The target was a putative hexulose 6-phosphate synthase from Enterobacteriaceae.

Target sequence: MRKIMDGGHFESQMLFDAGADYVTVLGVTDVLTIQSCIRAAKEAGKQVVVDMICVDDLPARVRLLEEAGADMLAVHTGTDQQAAGRKPIDDLITMLKARRKARIAVAGGISSQTVKDYALLGPDVVIVGSAITHSADPADEARKISQVLLQHH

Starting minibinder sequence: MDSEFLFTPGGDLVAVDITFPDRDGREYALVASSRPLPDGVTREAHPRIVDVDDPSRPALDGPTRTLRSIFPDAVADRVDLYFAFIDDFLARR

A model of the two together, with the target as the first chain:
Amino acid sequence: MRKIMDGGHFESQMLFDAGADYVTVLGVTDVLTIQSCIRAAKEAGKQVVVDMICVDDLPARVRLLEEAGADMLAVHTGTDQQAAGRKPIDDLITMLKARRKARIAVAGGISSQTVKDYALLGPDVVIVGSAITHSADPADEARKISQVLLQHH
Amino acid sequence: MDSEFLFTPGGDLVAVDITFPDRDGREYALVASSRPLPDGVTREAHPRIVDVDDPSRPALDGPTRTLRSIFPDAVADRVDLYFAFIDDFLARR
Repeated sequence: MRKIMDGGHFESQMLFDAGADYVTVLGVTDVLTIQSCIRAAKEAGKQVVVDMICVDDLPARVRLLEEAGADMLAVHTGTDQQAAGRKPIDDLITMLKARRKARIAVAGGISSQTVKDYALLGPDVVIVGSAITHSADPADEARKISQVLLQHH
Repeated sequence: MDSEFLFTPGGDLVAVDITFPDRDGREYALVASSRPLPDGVTREAHPRIVDVDDPSRPALDGPTRTLRSIFPDAVADRVDLYFAFIDDFLARR
């Protein structure tokens, strides 16, 4: 589903009414927008994931967003940032060190072949996408990821 | 087609969101989440297909005949596959 940048309460409420279990809001957007998503999620008994793509000062933003009421923050290193040498695993380390109470999710190009490297760092949630849906056998890829996570828990 | 599968550190699948279009480009999502039941031991998961653009409409019945009347066969084949394995995968937890 689309990532929210504005109209946080209205957009979140619409997606929850459509049956979403969570919504995603960009962590670089106005804190009032993020708080509006959180309010809508609380009203609906649902969750908000804050996507940290393009955040300049990760430690400062993590602290600010925790104080604003965010409880799940997702590591997201952009494709252009990676091409310039920034690594998602380093961003994960940074966010894990900075968080006090928020859950840290990690996403971006994770597969059964790479998930071990992330698991060893101890994220609270691992997000996998195309590695499963583009697999010839999505159930097997999901099972392999589950098994690697269990092995390194 | 966009997708997110959320795993716990212990390897449990706890949420899914897969978006896909119908023949007219209308956005639908296969959504599922796993939540604990009141006994504190059993977890419940209910995969369903929802109309993202019109939340007043009920979730679509099952992954079968209804899907093929709305979606191209290639999309419906993939969604049937996801629906079946997600339901089975979450039920094993």

All structures and binding effects described here were computed, and none was measured.

The first variant combined S3A and A59V. S3, in the binder's first strand, had hydrogen-bonded to target T133 and the backbone of G129, while A59, in the sixth strand, had no lasting target contact. The pair was predicted to be helpful and became the baseline, the design on which further mutations were made. A3 only grazed target V128, G129 and T133, but binder M1 now lay against T133, and binder T19 gained a hydrogen bond to the backbone of target M1. The serine's hydrogen bonds thus appeared dispensable, although the gain could not be assigned to either mutation alone.

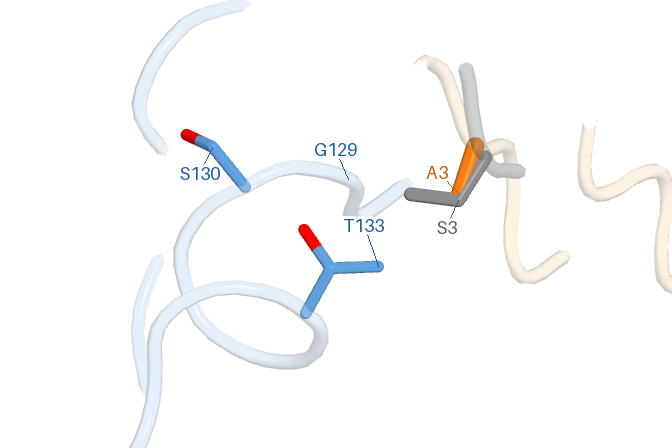
S3A beside target G129, S130 and T133, with the old side chain in gray, the new one in orange and target residues in blue. In every panel, a dashed line is a polar contact in that particular model; the text counts only contacts that most of the models share.

P9K replaced a binder loop proline that had rested against target D124. The mutation was predicted to be harmless but brought no gain, and the baseline was kept. K9 formed a salt bridge and a backbone hydrogen bond with D124 and touched target H153. Lysine has the backbone NH that proline lacks, but its greater flexibility may have offset the new bonds.

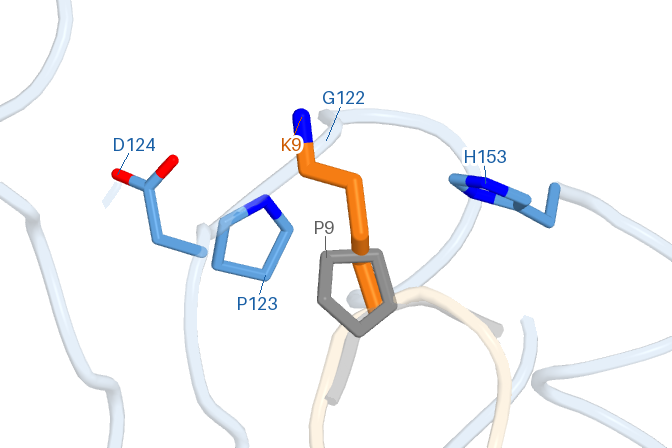
P9K with target G122, P123, D124 and H153.

E4D and T8E both altered the binder's first strand. E4 had hydrogen-bonded to target Y22 and contacted I127, and T8 had lightly brushed target D124 and L149. Predicted binding was essentially unchanged, so neither was retained. The shorter D4 kept the I127 contact without the hydrogen bond, E8 remained peripheral, and the backbone of binder G10 gained a hydrogen bond to target H153. The bond to Y22 did not seem essential.

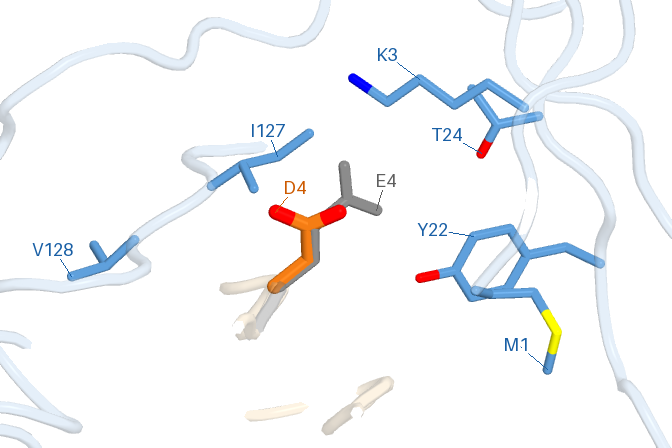
E4D among target M1, K3, Y22, T24, I127 and V128.

The next variant paired E4V with D17I, removing the acid that bonded to target Y22 and another, in the binder's second strand, that had touched target M1 and Y22. It was a far poorer predicted binder and was discarded. The binder shifted on the target: V4 made only glancing contact with target I127 and V128, I17 met target L15, and binder F5 lost target T133. Two branched hydrophobic side chains may have suited the partly polar surroundings of Y22 poorly, but their effects were not separated.

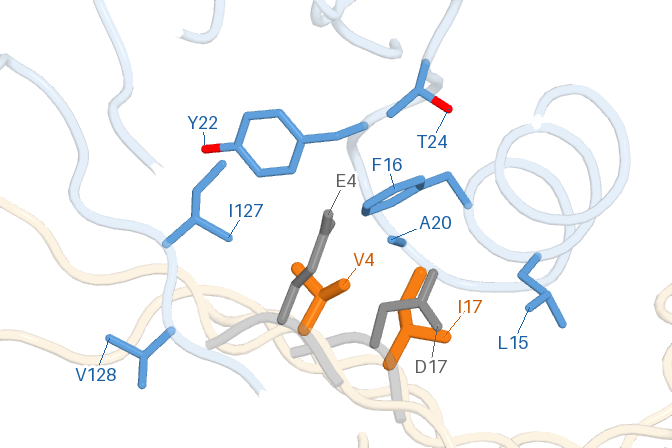
E4V and D17I with target L15, F16, A20, Y22, T24, I127 and V128.

F7R was tested with V50E. Binder F7 had formed a backbone hydrogen bond with target V126 and set its ring among V128, I132, A142, I145 and L149, while V50, in the fifth strand, had touched target A18. The combination was predicted to be severely harmful and was dropped. No reliable bound arrangement emerged, so new contacts could not be described. Placing arginine in a hydrophobic pocket was a likely cause, given the cost of stripping water from a charge, though glutamate beside A18 could also have contributed.

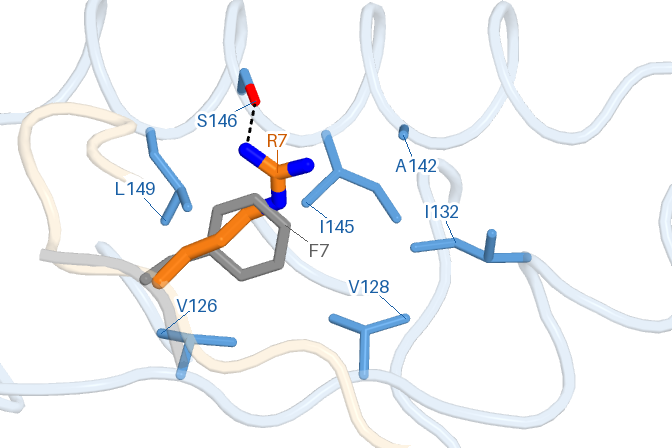
F7R and target V126, V128, I132, A142, I145, S146 and L149.

E4D, at the position contacting target Y22 and I127, was then combined with F83Y, at a binder helix position that touched target P138. This pair was predicted to be neutral and was not adopted. D4 again kept only I127, Y83 stayed against P138, and binder V79 lost target A142. Tyrosine preserved the ring that faced the proline, and its hydroxyl found no target partner.

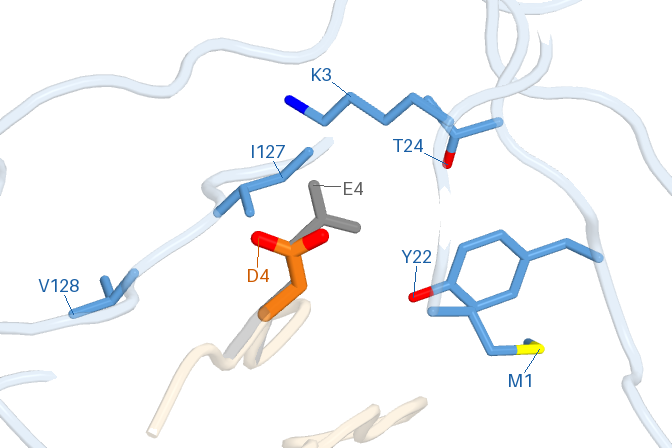
E4D with target M1, K3, Y22, T24, I127 and V128.

A3S restored the original serine where alanine had grazed target V128, G129 and T133. It came with P63F, in a binder loop with no persistent target contact. The result was a poorer predicted binder, and the baseline stood. S3 recovered its hydrogen bonds to G129 and T133, while F63 stayed off the target. Binder M1 lost T133, and binder T19 lost its bond to target M1, reversing gains of the first variant. This was consistent with a preference for alanine at position 3, although removing the loop proline might also have mattered.

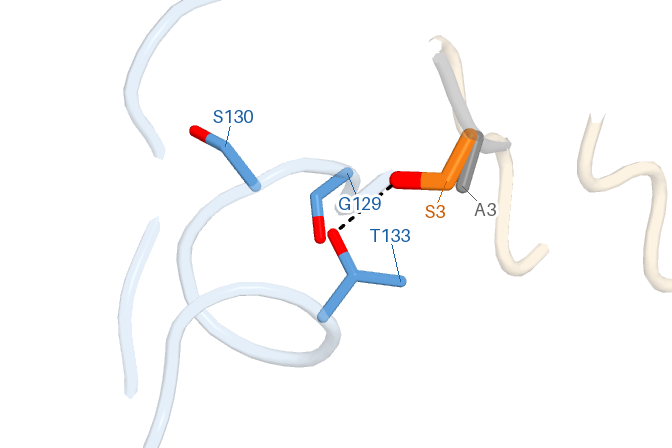
A3S beside target G129, S130 and T133.

R23A and F71S changed two binder loop residues. R23 had no regular target partner, and F71 had only skimmed target S146 and L150. Together they were predicted to be harmless, without an advantage that would change the baseline. A23 remained away from the target, and S71 kept a faint contact with S146. Neither large side chain appeared to have contributed much.

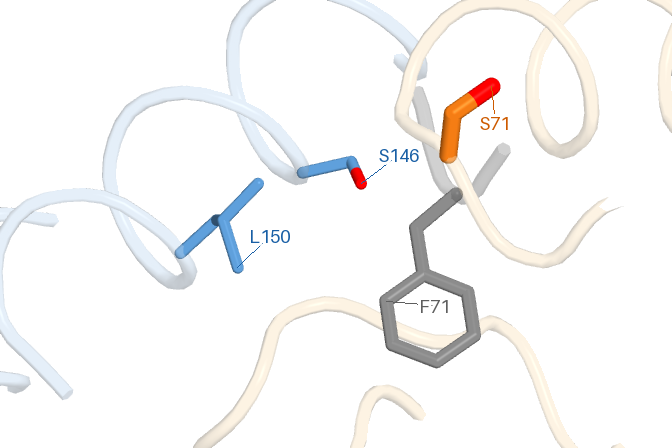
F71S with target S146 and L150.

F5W was combined with D73K. Binder F5 had paired through its backbone with target V128 and contacted V128, I132 and T133, while D73, in the binder helix, had formed a salt bridge with target R143. Predicted binding stayed about level, and both mutations were left behind. W5 preserved the pairing and the hydrophobic contacts and hydrogen-bonded to T133, whereas K73 no longer engaged the target. Either both changes were minor, or a gain at one site balanced a loss at the other.

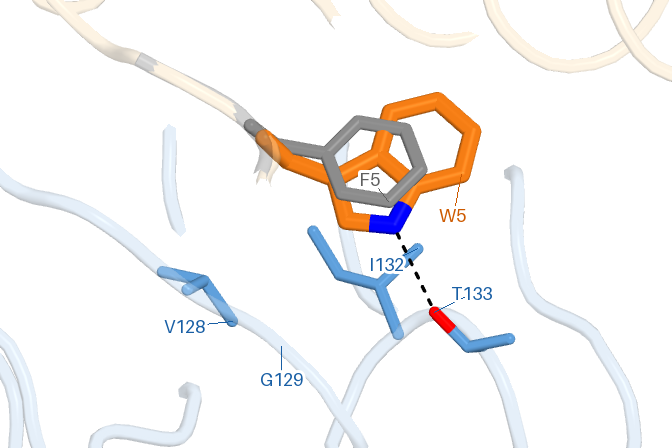
F5W among target V128, G129, I132 and T133.

V50I and A76F enlarged two binder side chains, the valine against target A18 and a helix alanine against target A139 and R143. The pair was predicted to be neutral and was not carried forward. Both residues kept their partners, with I50 also reaching target A20 and F76 reaching D140. These sites apparently had room for some added bulk but offered no net reward for it.

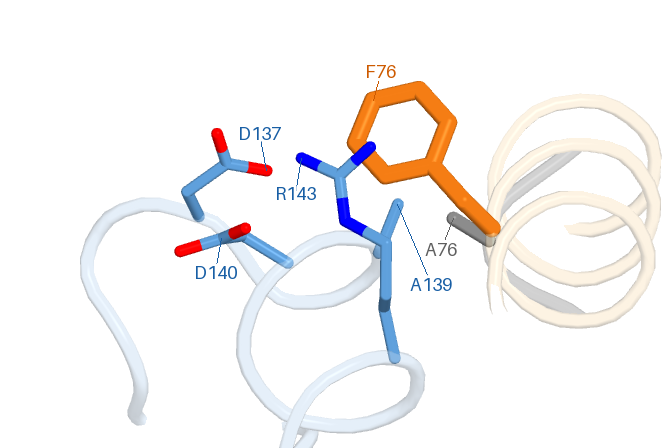
A76F with target D137, A139, D140 and R143.

V50L alone changed the binder valine next to target A18. It was predicted to be harmful and was rejected. L50 touched target A18, G19 and A20, but elsewhere binder M1 lost target T133, T19 lost its hydrogen bond to target M1, and P72 lost target S146. Since the equally large isoleucine had been tolerated alongside A76F, shape seemed to matter more than size. Valine and isoleucine branch at the beta carbon, which favors strands and may have kept the binder better seated.

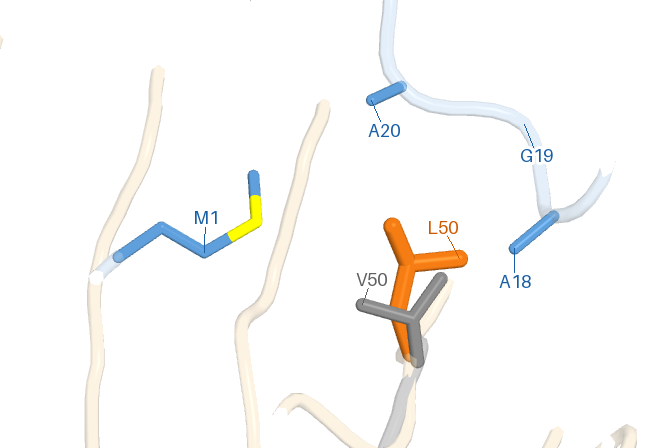
V50L beside target M1, A18, G19 and A20.

I70N altered a residue in the loop before the binder helix, where isoleucine had no sustained target contact. This variant was a better predicted binder and became the new baseline. N70 lay against target L150, and binder P9 gained target H153. Binder D17 lost its close contact with target M1, and binder D80 came near the like-charged target D137. Asparagine accepts backbone conformations that are difficult for isoleucine, so it may have let the loop settle toward the end of the target helix.

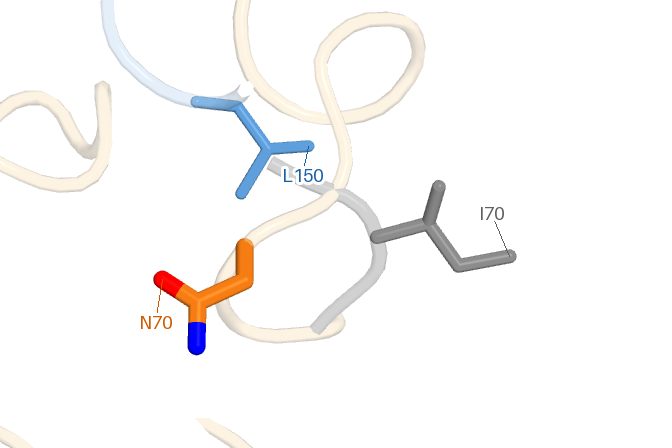
I70N near target L150, with the old binder laid onto the new pose.

F7Y added a hydroxyl to the binder ring enclosed by target V128, I132, A142, I145, S146 and L149. It was predicted to be harmless, though no improvement, and phenylalanine was retained. Y7 kept the backbone pairing with target V126 and most of the pocket contacts, and hydrogen-bonded to the backbone of A142. That bond may have just repaid the cost of burying a polar group. Unlike arginine, tyrosine preserved a neutral aromatic ring in the pocket.

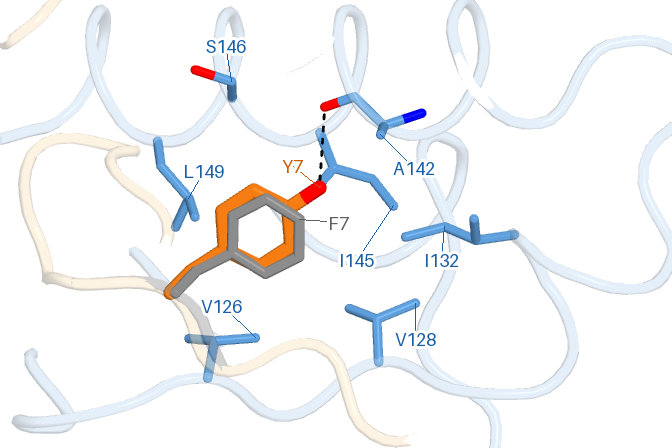
F7Y among target V126, V128, I132, A142, I145, S146 and L149.

D80E lengthened the acid in the binder helix that sat close to target D137. The predicted effect was negligible, and the baseline did not change. E80 no longer approached D137 and only brushed target A139, while binder D17 gained contact with target Y22. Any repulsion between the two aspartates had probably been weak.

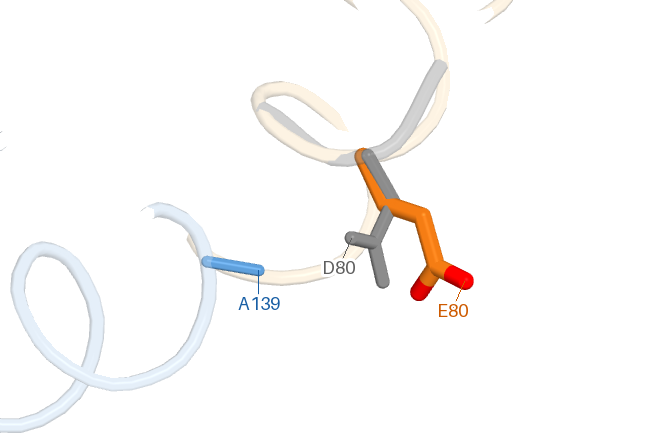
D80E beside target A139.

A76W introduced tryptophan where the binder's helix alanine had faced target A139 and R143. It gave a poorer predicted binder and was set aside. W76 touched the same residues, and binder D53 gained a salt bridge with target R2, but binder N70 and P72 both lost target L150. Phenylalanine had been accommodated here alongside V50I, so the larger indole may have exceeded the available space and displaced the start of the helix.

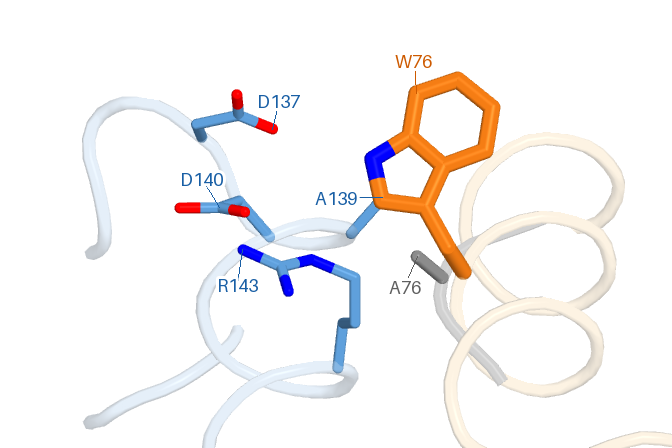
A76W with target D137, A139, D140 and R143.

A32H was paired with S56E. A32, in the binder's third strand, had been in marginal contact with target D21, and the loop residue S56 had no stable target partner. The two were predicted to be strongly harmful and were not kept. H32 still only grazed D21, and E56 stayed off the target. Elsewhere, binder M1 lost target T133, N70 lost target L150, and T19 lost its hydrogen bond to target M1. Contacts at the mutated sites did not explain so large an effect, and neither mutation was tested alone.

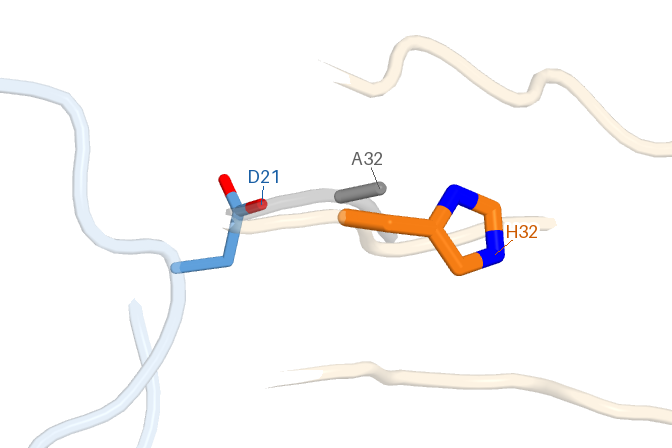
A32H beside target D21.

The best design overall carried S3A, A59V and I70N. It was a far better predicted binder than the starting design, and its interface was modelled with confidence.

Final sequence: MDAEFLFTPGGDLVAVDITFPDRDGREYALVASSRPLPDGVTREAHPRIVDVDDPSRPVLDGPTRTLRSNFPDAVADRVDLYFAFIDDFLARR

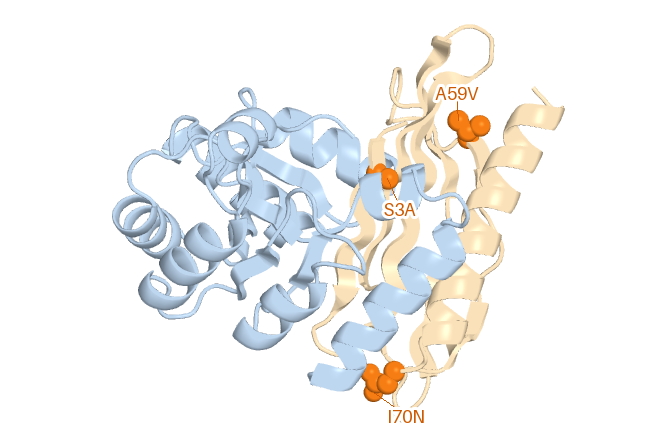
The final complex, with the target in pale blue, the binder in pale orange and side chains that differ from the start as orange spheres.

For this target, the predictions favored a binder strand paired with target V126 and V128 through the backbones of positions 7 and 5. Both positions suited aromatic residues: phenylalanine or tryptophan at 5, and phenylalanine or tyrosine in the hydrophobic pocket at 7. Between them, binder L6 covered target Y22, V125 and I127. Binder P72, V75, A76, V79 and F83 laid a largely nonpolar helical face along the target from P138 to L150, with asparagine preferred to isoleucine at position 70. The best design also had alanine at 3, acids at 4 and 17, and a beta-branched residue at 50.

The predictions disfavored leucine at 50 and tryptophan at 76. They also argued against charges at 7 and 50, hydrophobic replacements at 4 and 17, A3S with P63F, and A32H with S56E, each tested only as a pair. Added hydrogen bonds, salt bridges or bulk did not by themselves improve predicted binding, and several poorer variants gained local contacts while losing those with target T133 or L150.